Tuning an antibody against a NIPSNAP domain

The target is a NIPSNAP domain-containing protein from a Chloroflexota bacterium. Its site combines a helical stretch with neighboring strands and loops, offering both charged and hydrophobic side chains.

Target sequence: MIAQLRVYTINLGQMDAWLKIFHAEAMPLIRKHGMDVDGMWTDLPRERFIWFRTYQDEADMERRDAAFYGDPEWLELMDRIRAHEAHREITIVRQVSILS

Starting antibody Fv: VH: EVQLVESGGGLVQPGGSLRLSCAASGFTFSSSYMHWVRQSPGKGLEWVARINFSGTSKRYADSVKGRFTISADTSKNTAYLQMNSLRAEDTAIYYCSRLLPVTDDGFGYWGQGTLVTVSS VL: DIQMTQSPILLSASVGDRVTITCRASQDINSWLAWYQQRTNGSPRLLIYSANSLQSGVPSRFSGSRSGTDFTLTISSLQPEDIADYYCQQALKTPYTFGAGTKVEIK

Here is the predicted structure of the unmutated complex.
């Protein structure tokens, strides 16, 4: 299993608005494309939003990302999402077993 | 490997028409967006249009609205740009391109381009 | 539309020099900015996305930075293969718009 670790710096004062649009609009669209969102955090100052987008493997990631970004609903949402994100950092990560 | 190959460029008179093709391979093209970007000495790089391959979402730059039509044929993994009522300012190298799939940010894939010359 | 103002138009430097290219957005675009390299007779090549993220396969001498609506591409030590045109592009919203370009040459 692989994931994208996504760390977004949210514009100052916009975290509550970001959480509303993410929950109401972004998450349903992510779920529509079969991607899992298993964990969302803010840092303690509430300046960063931290979450994982999970996939079976790299081929699955390419397929689902392409489908998500090609969805007309994403296009309707994109400008509003990007207007809240001052910066983002994306790292592709591999799951490590906890029992090992 | 991802490949994008443009074709259909050529010399055409003002007011004429031309159809460009972008053949894609190395990925499932039917589930994402394809873009056209053109480059001219006068205007530099200019985004032209985009389409998702279901054909349900299309966007155009204001400079080409009403004259250009973007379309796709998923059975051939090919996007098309139908250019009508061509003007001298449409003279450019036309690229098809795709954003990076992970980020949806930055044009990470480009074809070699096809030259369109609009001249009397 | 978001205008991208790029400078300088022409940059002449020696091998090993640190060079900087700047790009200013006409409005706030957060970090939604990309940088491209284009060699003679070549297609554009993505160098930097999200203002400061290095694309896979791009040498580490390339870097990007942001200060408000001002963006900078830096080549820490110019190499002969870096002779090219360089473009910035805002990726916040359509229509995506590009800077006019910077030609980098070796003197």
């Amino acid at each position: 299993m692989i994931a994208q670790l996504r760390v977004y710096t949210i514009n100052l004062g916009q975290m509550d608005a970001w959480l509303k649009i993410f929950h109401a609009e972004a998450m349903p669209l992510i779920r529509k494309h079969g991607m899992d969102v298993d964990g969302m955090w803010t840092d303690l100052p509430r300046e960063r939003f931290i979450w994982f987008r999970t996939y079976q493997d790299e081929a699955d990631m390419e397929r689902r990302d392409a489908a998500f970004y090609g969805d007309p609903e994403w296009l309707e949402l994109m400008d509003r999402i990007r207007a809240h994100e001052a910066h983002r950092e994306i790292t592709i990560v591999r799951q490590v077993s906890i029992l090992s | 490997e991802v490949q994008l190959v443009e074709s259909g460029g050529g010399l055409v008179q003002p007011g004429g028409s031309l159809r460009l093709s972008c053949a894609a391979s190395g990925f499932t093209f039917s589930s994402s967006y394809m873009h056209w970007v053109r480059q001219s000495p006068g205007k530099g790089l200019e985004w032209v249009a985009r389409i998702n391959f279901s054909g349900t979402s299309k966007r155009y730059a204001d400079s080409v609205k009403g004259r250009f039509t973007i379309s796709a044929d998923t059975s051939k993994n090919t996007a098309y740009l139908q250019m009508n009522s061509l003007r001298a300012e449409d003279t450019a190298i036309y690229y098809c391109s795709r954003l990076l799939p992970v980020t949806d940010d930055g044009f990470g894939y480009w074809g070699q381009g096809t030259l369109v010359t609009v001249s009397s | 539309d978001i205008q991208m103002t790029q400078s300088p138009i022409l940059l002449s430097a020696s091998v090993g020099d640190r060079v900087t290219i700047t790009c200013r957005a006409s409005q706030d675009i957060n970090s939604w900015l990309a940088w491209y390299q284009q060699r003679t007779n070549g297609s554009p090549r993505l160098l930097i996305y999200s203002a400061n993220s290095l694309q896979s396969g791009v040498p580490s001498r390339f870097s990007g930075s942001r200060s408000g609506t001002d963006f900078t591409l830096t080549i820490s030590s110019l190499q002969p293969e870096d002779i090219a045109d360089y473009y910035c592009q805002q990726a916040l919203k359509t229509p995506y718009t590009f800077g006019a370009g910077t030609k980098v040459e070796i003197k």

All structures and outcomes here come from computation, and none has been measured. Numbering runs sequentially along each chain. Antibody residues are marked heavy or light, and the rest belong to the target. Each variant is built on, and compared with, the best so far, called the working design.

What does light A91L do? Prediction: it is expected to hurt. The alanine's backbone hydrogen-bonds to target R82, while the leucine variant has no reliable pose. A larger side chain may crowd that spot.

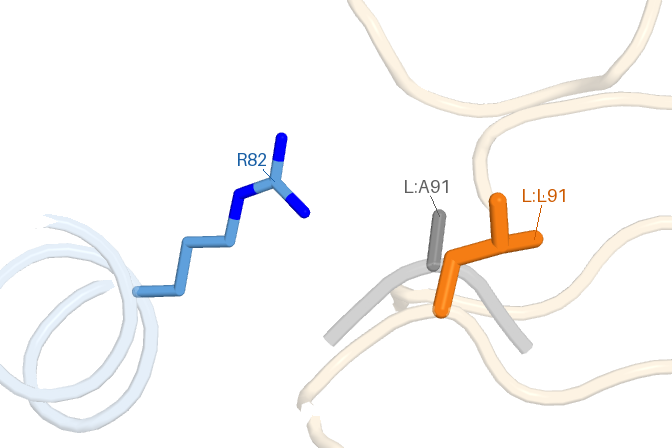
Light A91L near target R82, with the old side chain gray, the new one orange and target residues blue. Dashes in these pictures mark polar contacts in a single prediction; some don't hold up in repeat predictions, and the text doesn't count them.

How does heavy S31G fare? Prediction: it is neutral, so the serine stays. Serine rests against target A67, whereas glycine makes backbone hydrogen bonds with A67 and G70, apparently an even trade.

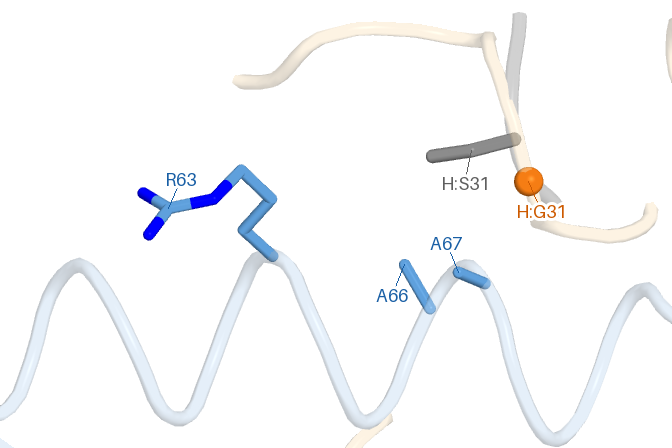
Heavy S31G with target R63, A66 and A67.

What about light Y96W, in CDR-L3? Prediction: computed binding goes up, and this becomes the working design. Tyrosine grazes target M78 and R82, and tryptophan grazes only M78. A broader ring could suit methionine's hydrophobic side chain, but such faint contacts do not explain the gain.

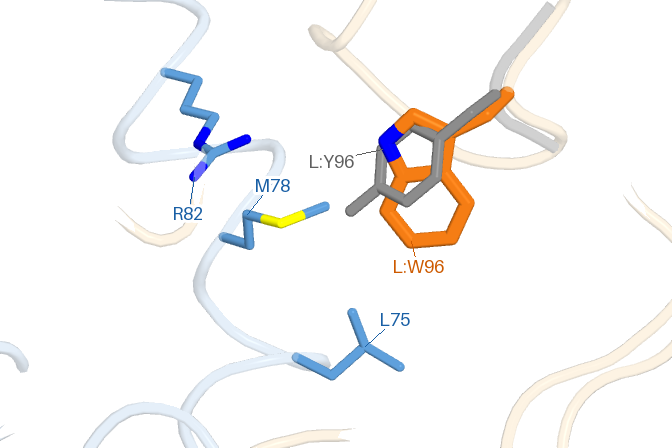
Light Y96W with target L75, M78 and R82.

How does light L92Y compare? Prediction: it scores below the working design. Leucine packs against target R82, and tyrosine reaches A83 as well. The added contact does not pay off, perhaps because the ring is too bulky here.

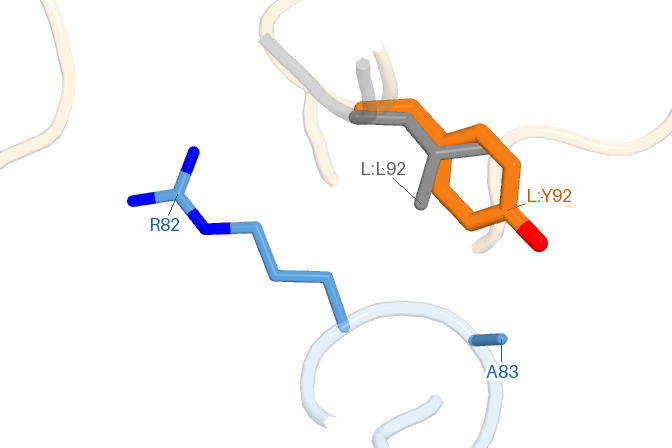
Light L92Y with target R82 and A83.

What happens with light N30H, in CDR-L1? Prediction: it is strongly deleterious. Asparagine hydrogen-bonds to the backbone of target R82, A83 and E85 and lies against E85 and A86. With histidine, the model finds no dependable pose. A ring probably cannot reproduce the compact amide's bonding geometry.

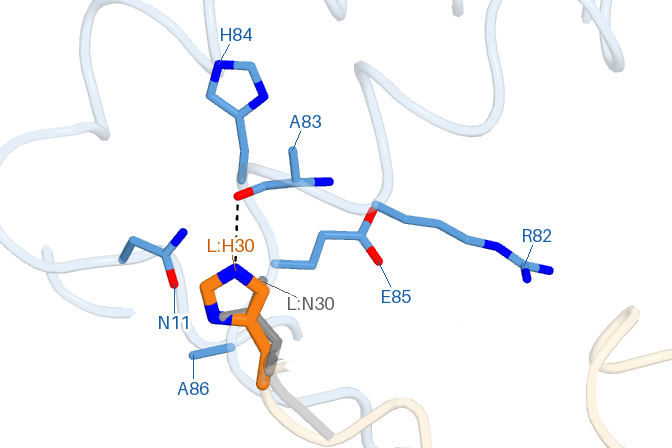
Light N30H with target N11 and R82 through A86.

And light K93H? Prediction: computed binding holds about level, and the lysine stays. Histidine gives up lysine's contact with target D79, while heavy S31 gains a backbone bond to A67. The lysine contact looks dispensable.

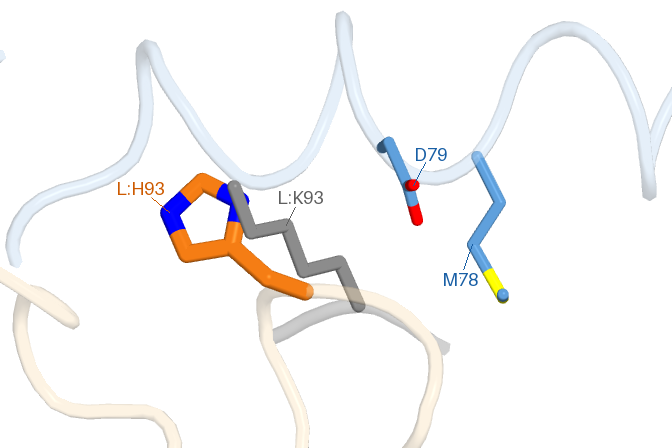
Light K93H with target M78 and D79.

What does heavy D105T do in CDR-H3? Prediction: it is expected to hurt. The aspartate forms a salt bridge with target R88 in the starting design, though it only brushes R88 in the working one. Threonine leaves the pose uncertain. Negative charge may be useful near this arginine even without close contact.

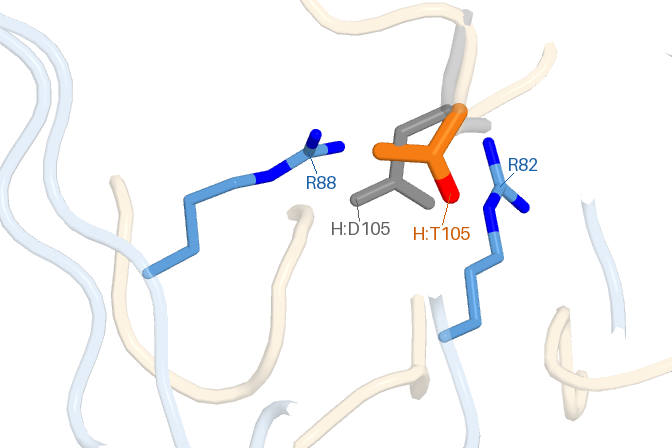
Heavy D105T with target R82 and R88.

How do heavy S57N and heavy R98H fare together? Prediction: the pair scores far below the working design. Heavy S57 sits against target P72, while heavy R98 has no consistent target contact. The variant cannot be placed with confidence, and either mutation could be responsible.

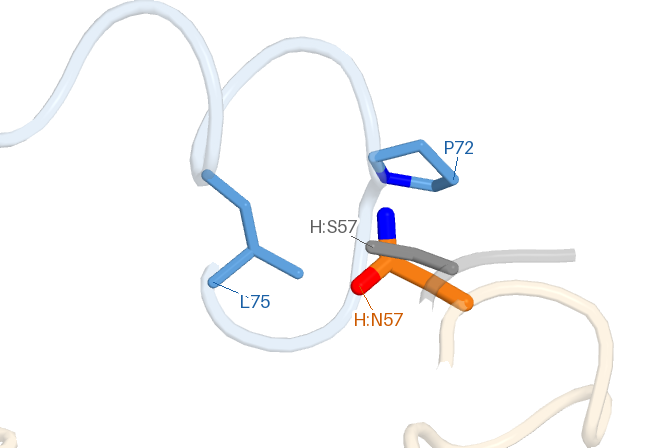
Heavy S57N with target P72 and L75.

What about light S31H with light S50N? Prediction: computed binding goes down. Light S31 hydrogen-bonds to the backbone of target A86, whereas histidine bonds to the backbone of E85, A86 and H87 and packs along E85 through R88. Light position 50 swaps a faint touch on H87 for one on R88. Light W96 also settles against M78, and heavy S31 bonds to A67. These richer contacts do not explain the loss.

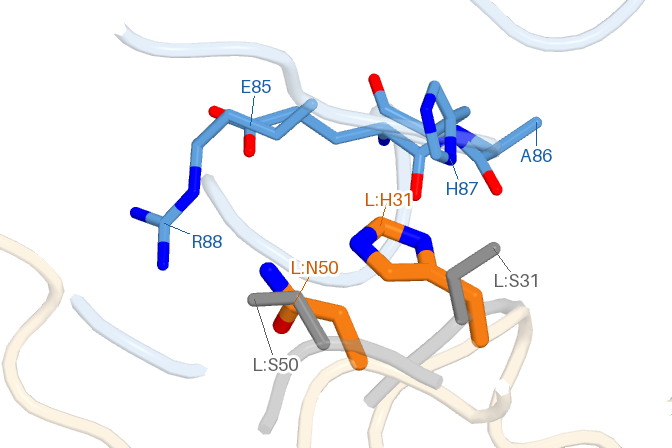
Light S31H and light S50N with target E85 through R88.

What comes of heavy S30Q? Prediction: it is neutral and is not kept. Serine skims target A66 and A67, and glutamine makes no lasting contact, as might be expected at the rim of an interface.

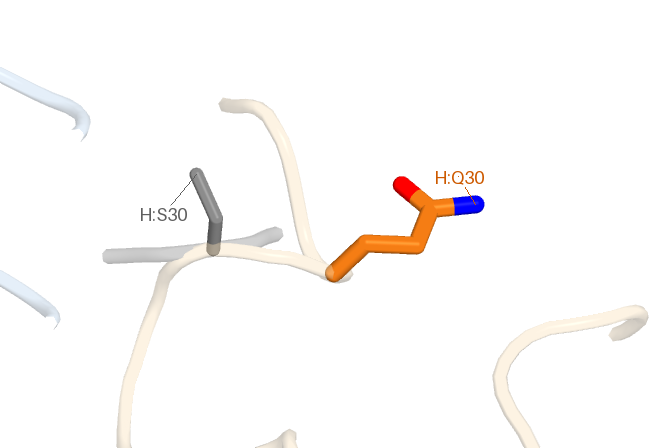
Heavy S30Q, with the old binder laid onto the new pose and no target residue close enough to draw.

How do heavy S30I and heavy N52T compare? Prediction: together they are deleterious. Isoleucine loses the faint contacts with target A66 and A67. Threonine still rests on G70 but lacks asparagine's hydrogen bond to its backbone, while heavy V102 gains contact with M61. The lost bond is a plausible cause, though neither mutation is tested alone.

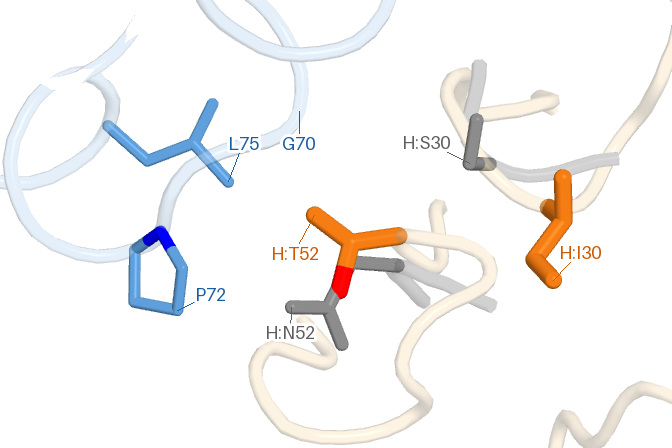
Heavy N52T and heavy S30I with target G70, P72 and L75.

What does heavy S57K do in CDR-H2? Prediction: computed binding falls sharply. Serine fits against target P72, but the lysine variant yields no trustworthy pose. A long, charged side chain seems poorly suited to the space beside this proline.

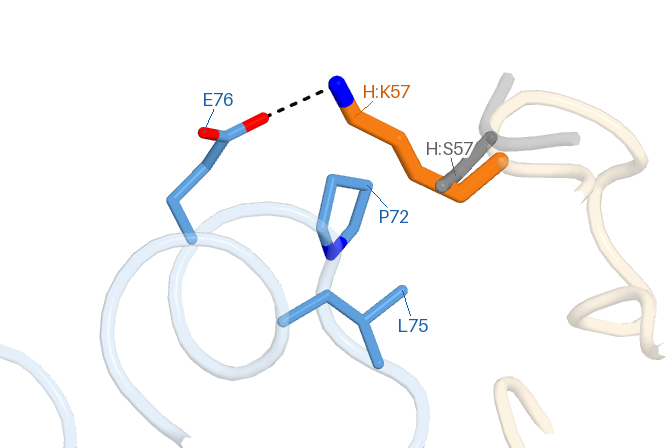
Heavy S57K with target P72, L75 and E76.

And heavy S30E with heavy S31A? Prediction: the variant scores about the same, so both serines remain. Glutamate makes no stable contact, and alanine trades a slight touch on target A66 for packing against R63. This edge of CDR-H1 appears tolerant.

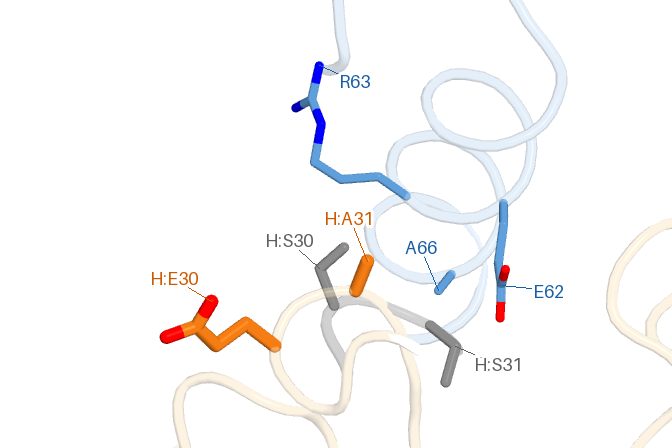
Heavy S31A and heavy S30E with target E62, R63 and A66, the old binder laid onto the new pose.

What happens with heavy Y33T and light S53T? Prediction: the pair is strongly beneficial, and both are carried forward. Heavy Y33 packs against target Y69 and G70, while the smaller threonine meets L75, a reasonable partner for its methyl group. Light position 53 has no regular target contact before or after. Relief of crowding at heavy 33 is one possible reason, but the pairing leaves the credit unassigned.

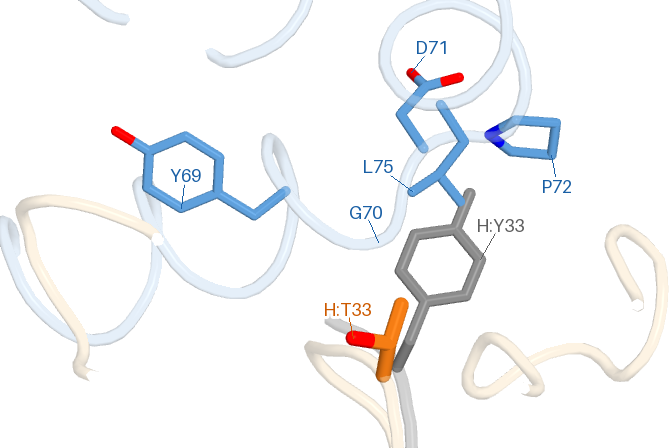
Heavy Y33T with target Y69, G70, D71, P72 and L75.

How do heavy T56L and light N30D fare? Prediction: they score far below the working design. Leucine turns a graze of target P72 into real packing. Aspartate bonds to N11 and still touches A86, but loses the backbone bonds to R82, A83 and E85. New contacts from heavy N52 to P72, heavy D105 to R88 and light S31 to H87 do not compensate. Aspartate cannot donate side-chain hydrogen bonds as asparagine does, which may explain the drop, although the leucine could contribute.

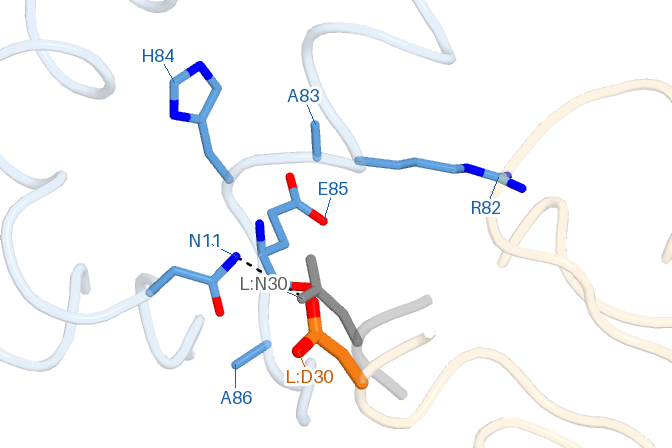
Light N30D with target N11 and R82 through A86.

What about heavy S57T? Prediction: it is expected to hurt. Threonine keeps serine's contact with target P72 and adds L75. Even one extra methyl group seems more than this position comfortably holds.

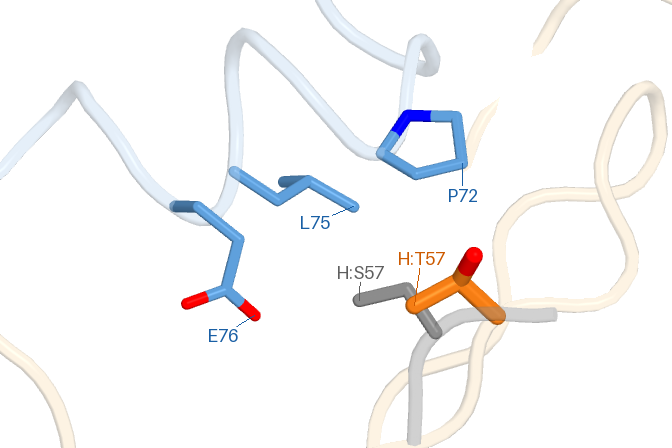
Heavy S57T with target P72, L75 and E76.

What does light L92G do? Prediction: computed binding goes up, and the glycine joins the working design. Leucine's packing against target R82 gives way to slight contact with D79 and R82. Light T94 gains backbone and side-chain hydrogen bonds to D79, while light K93 leaves D79 and heavy D104 loses its salt bridge with R82. Removing bulk may let CDR-L3 settle differently, which also fits the loss with tyrosine.

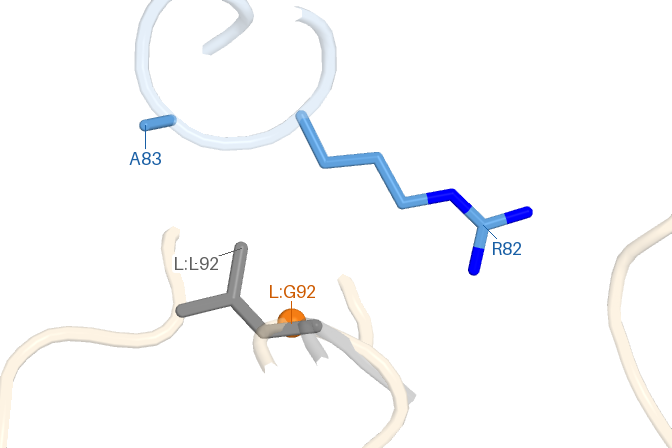
Light L92G with target R82 and A83.

How do heavy S57V and heavy T103M compare? Prediction: the combination is strongly deleterious. Valine adds target L75 to the P72 contact, and methionine keeps the backbone bond to R88 while reaching I90. Heavy D104 and D105 gain salt bridges to R82 and R88, and light W32 bonds to the E85 backbone. However, heavy R50 loses L75 and heavy V102 loses its bond to R6. The result fits crowding at heavy 57, but methionine may share the blame.

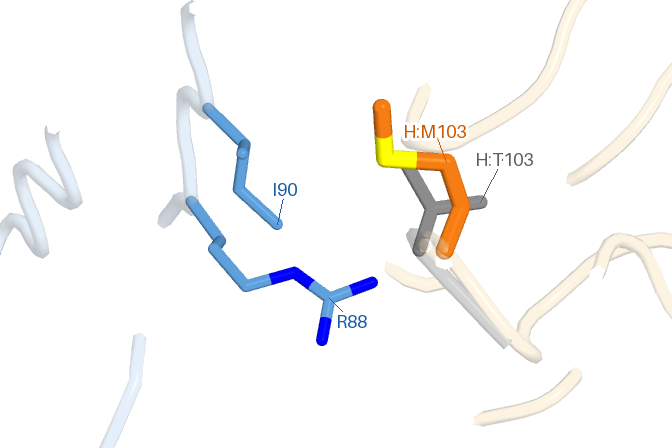
Heavy T103M with target R88 and I90.

The best design overall carries heavy Y33T with light S53T, L92G and Y96W. It scores far above the start, and its interface is modelled with confidence.

Final sequence: VH: EVQLVESGGGLVQPGGSLRLSCAASGFTFSSSTMHWVRQSPGKGLEWVARINFSGTSKRYADSVKGRFTISADTSKNTAYLQMNSLRAEDTAIYYCSRLLPVTDDGFGYWGQGTLVTVSS VL: DIQMTQSPILLSASVGDRVTITCRASQDINSWLAWYQQRTNGSPRLLIYSANTLQSGVPSRFSGSRSGTDFTLTISSLQPEDIADYYCQQAGKTPWTFGAGTKVEIK

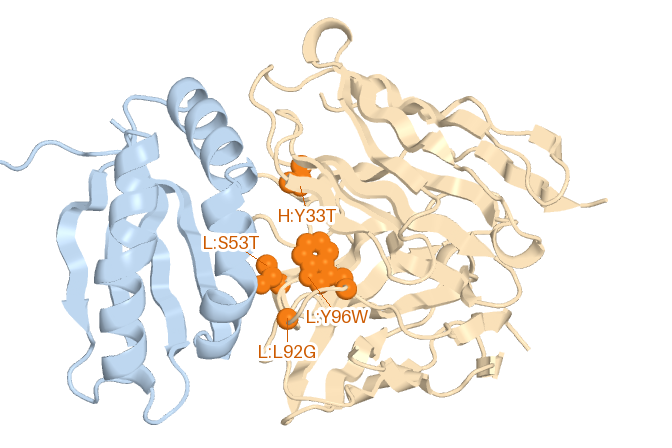
The final complex, with the target pale blue, the binder pale orange and side chains that differ from the start as orange spheres.

The predictions favor a binder that hydrogen-bonds to this target's backbone. Light N30 offers an amide to R82, A83 and E85, light S31 and R66 bond to A86, and heavy N52 bonds to G70. Light W32 lays its ring against R82, E85 and R88. In CDR-H3, heavy V102 provides hydrophobic packing against Q4 and M61, while the loop's backbone bonds to R6, Y69, R82 and R88. Aspartate is preferred to threonine at heavy 105.

Elsewhere, the predictions mostly favor small side chains: serine at heavy 57 beside P72, alanine at light 91, glycine at light 92 with light T94 bonding to D79, and threonine at heavy 33 against L75, tested only alongside light S53T. Tryptophan at light 96, against M78, is the exception. Heavy 30 and 31 and light 93 appear more forgiving. Avoid replacing the backbone-binding asparagines or enlarging heavy 57 and light 91 or 92, and do not assume that more contacts mean stronger predicted binding.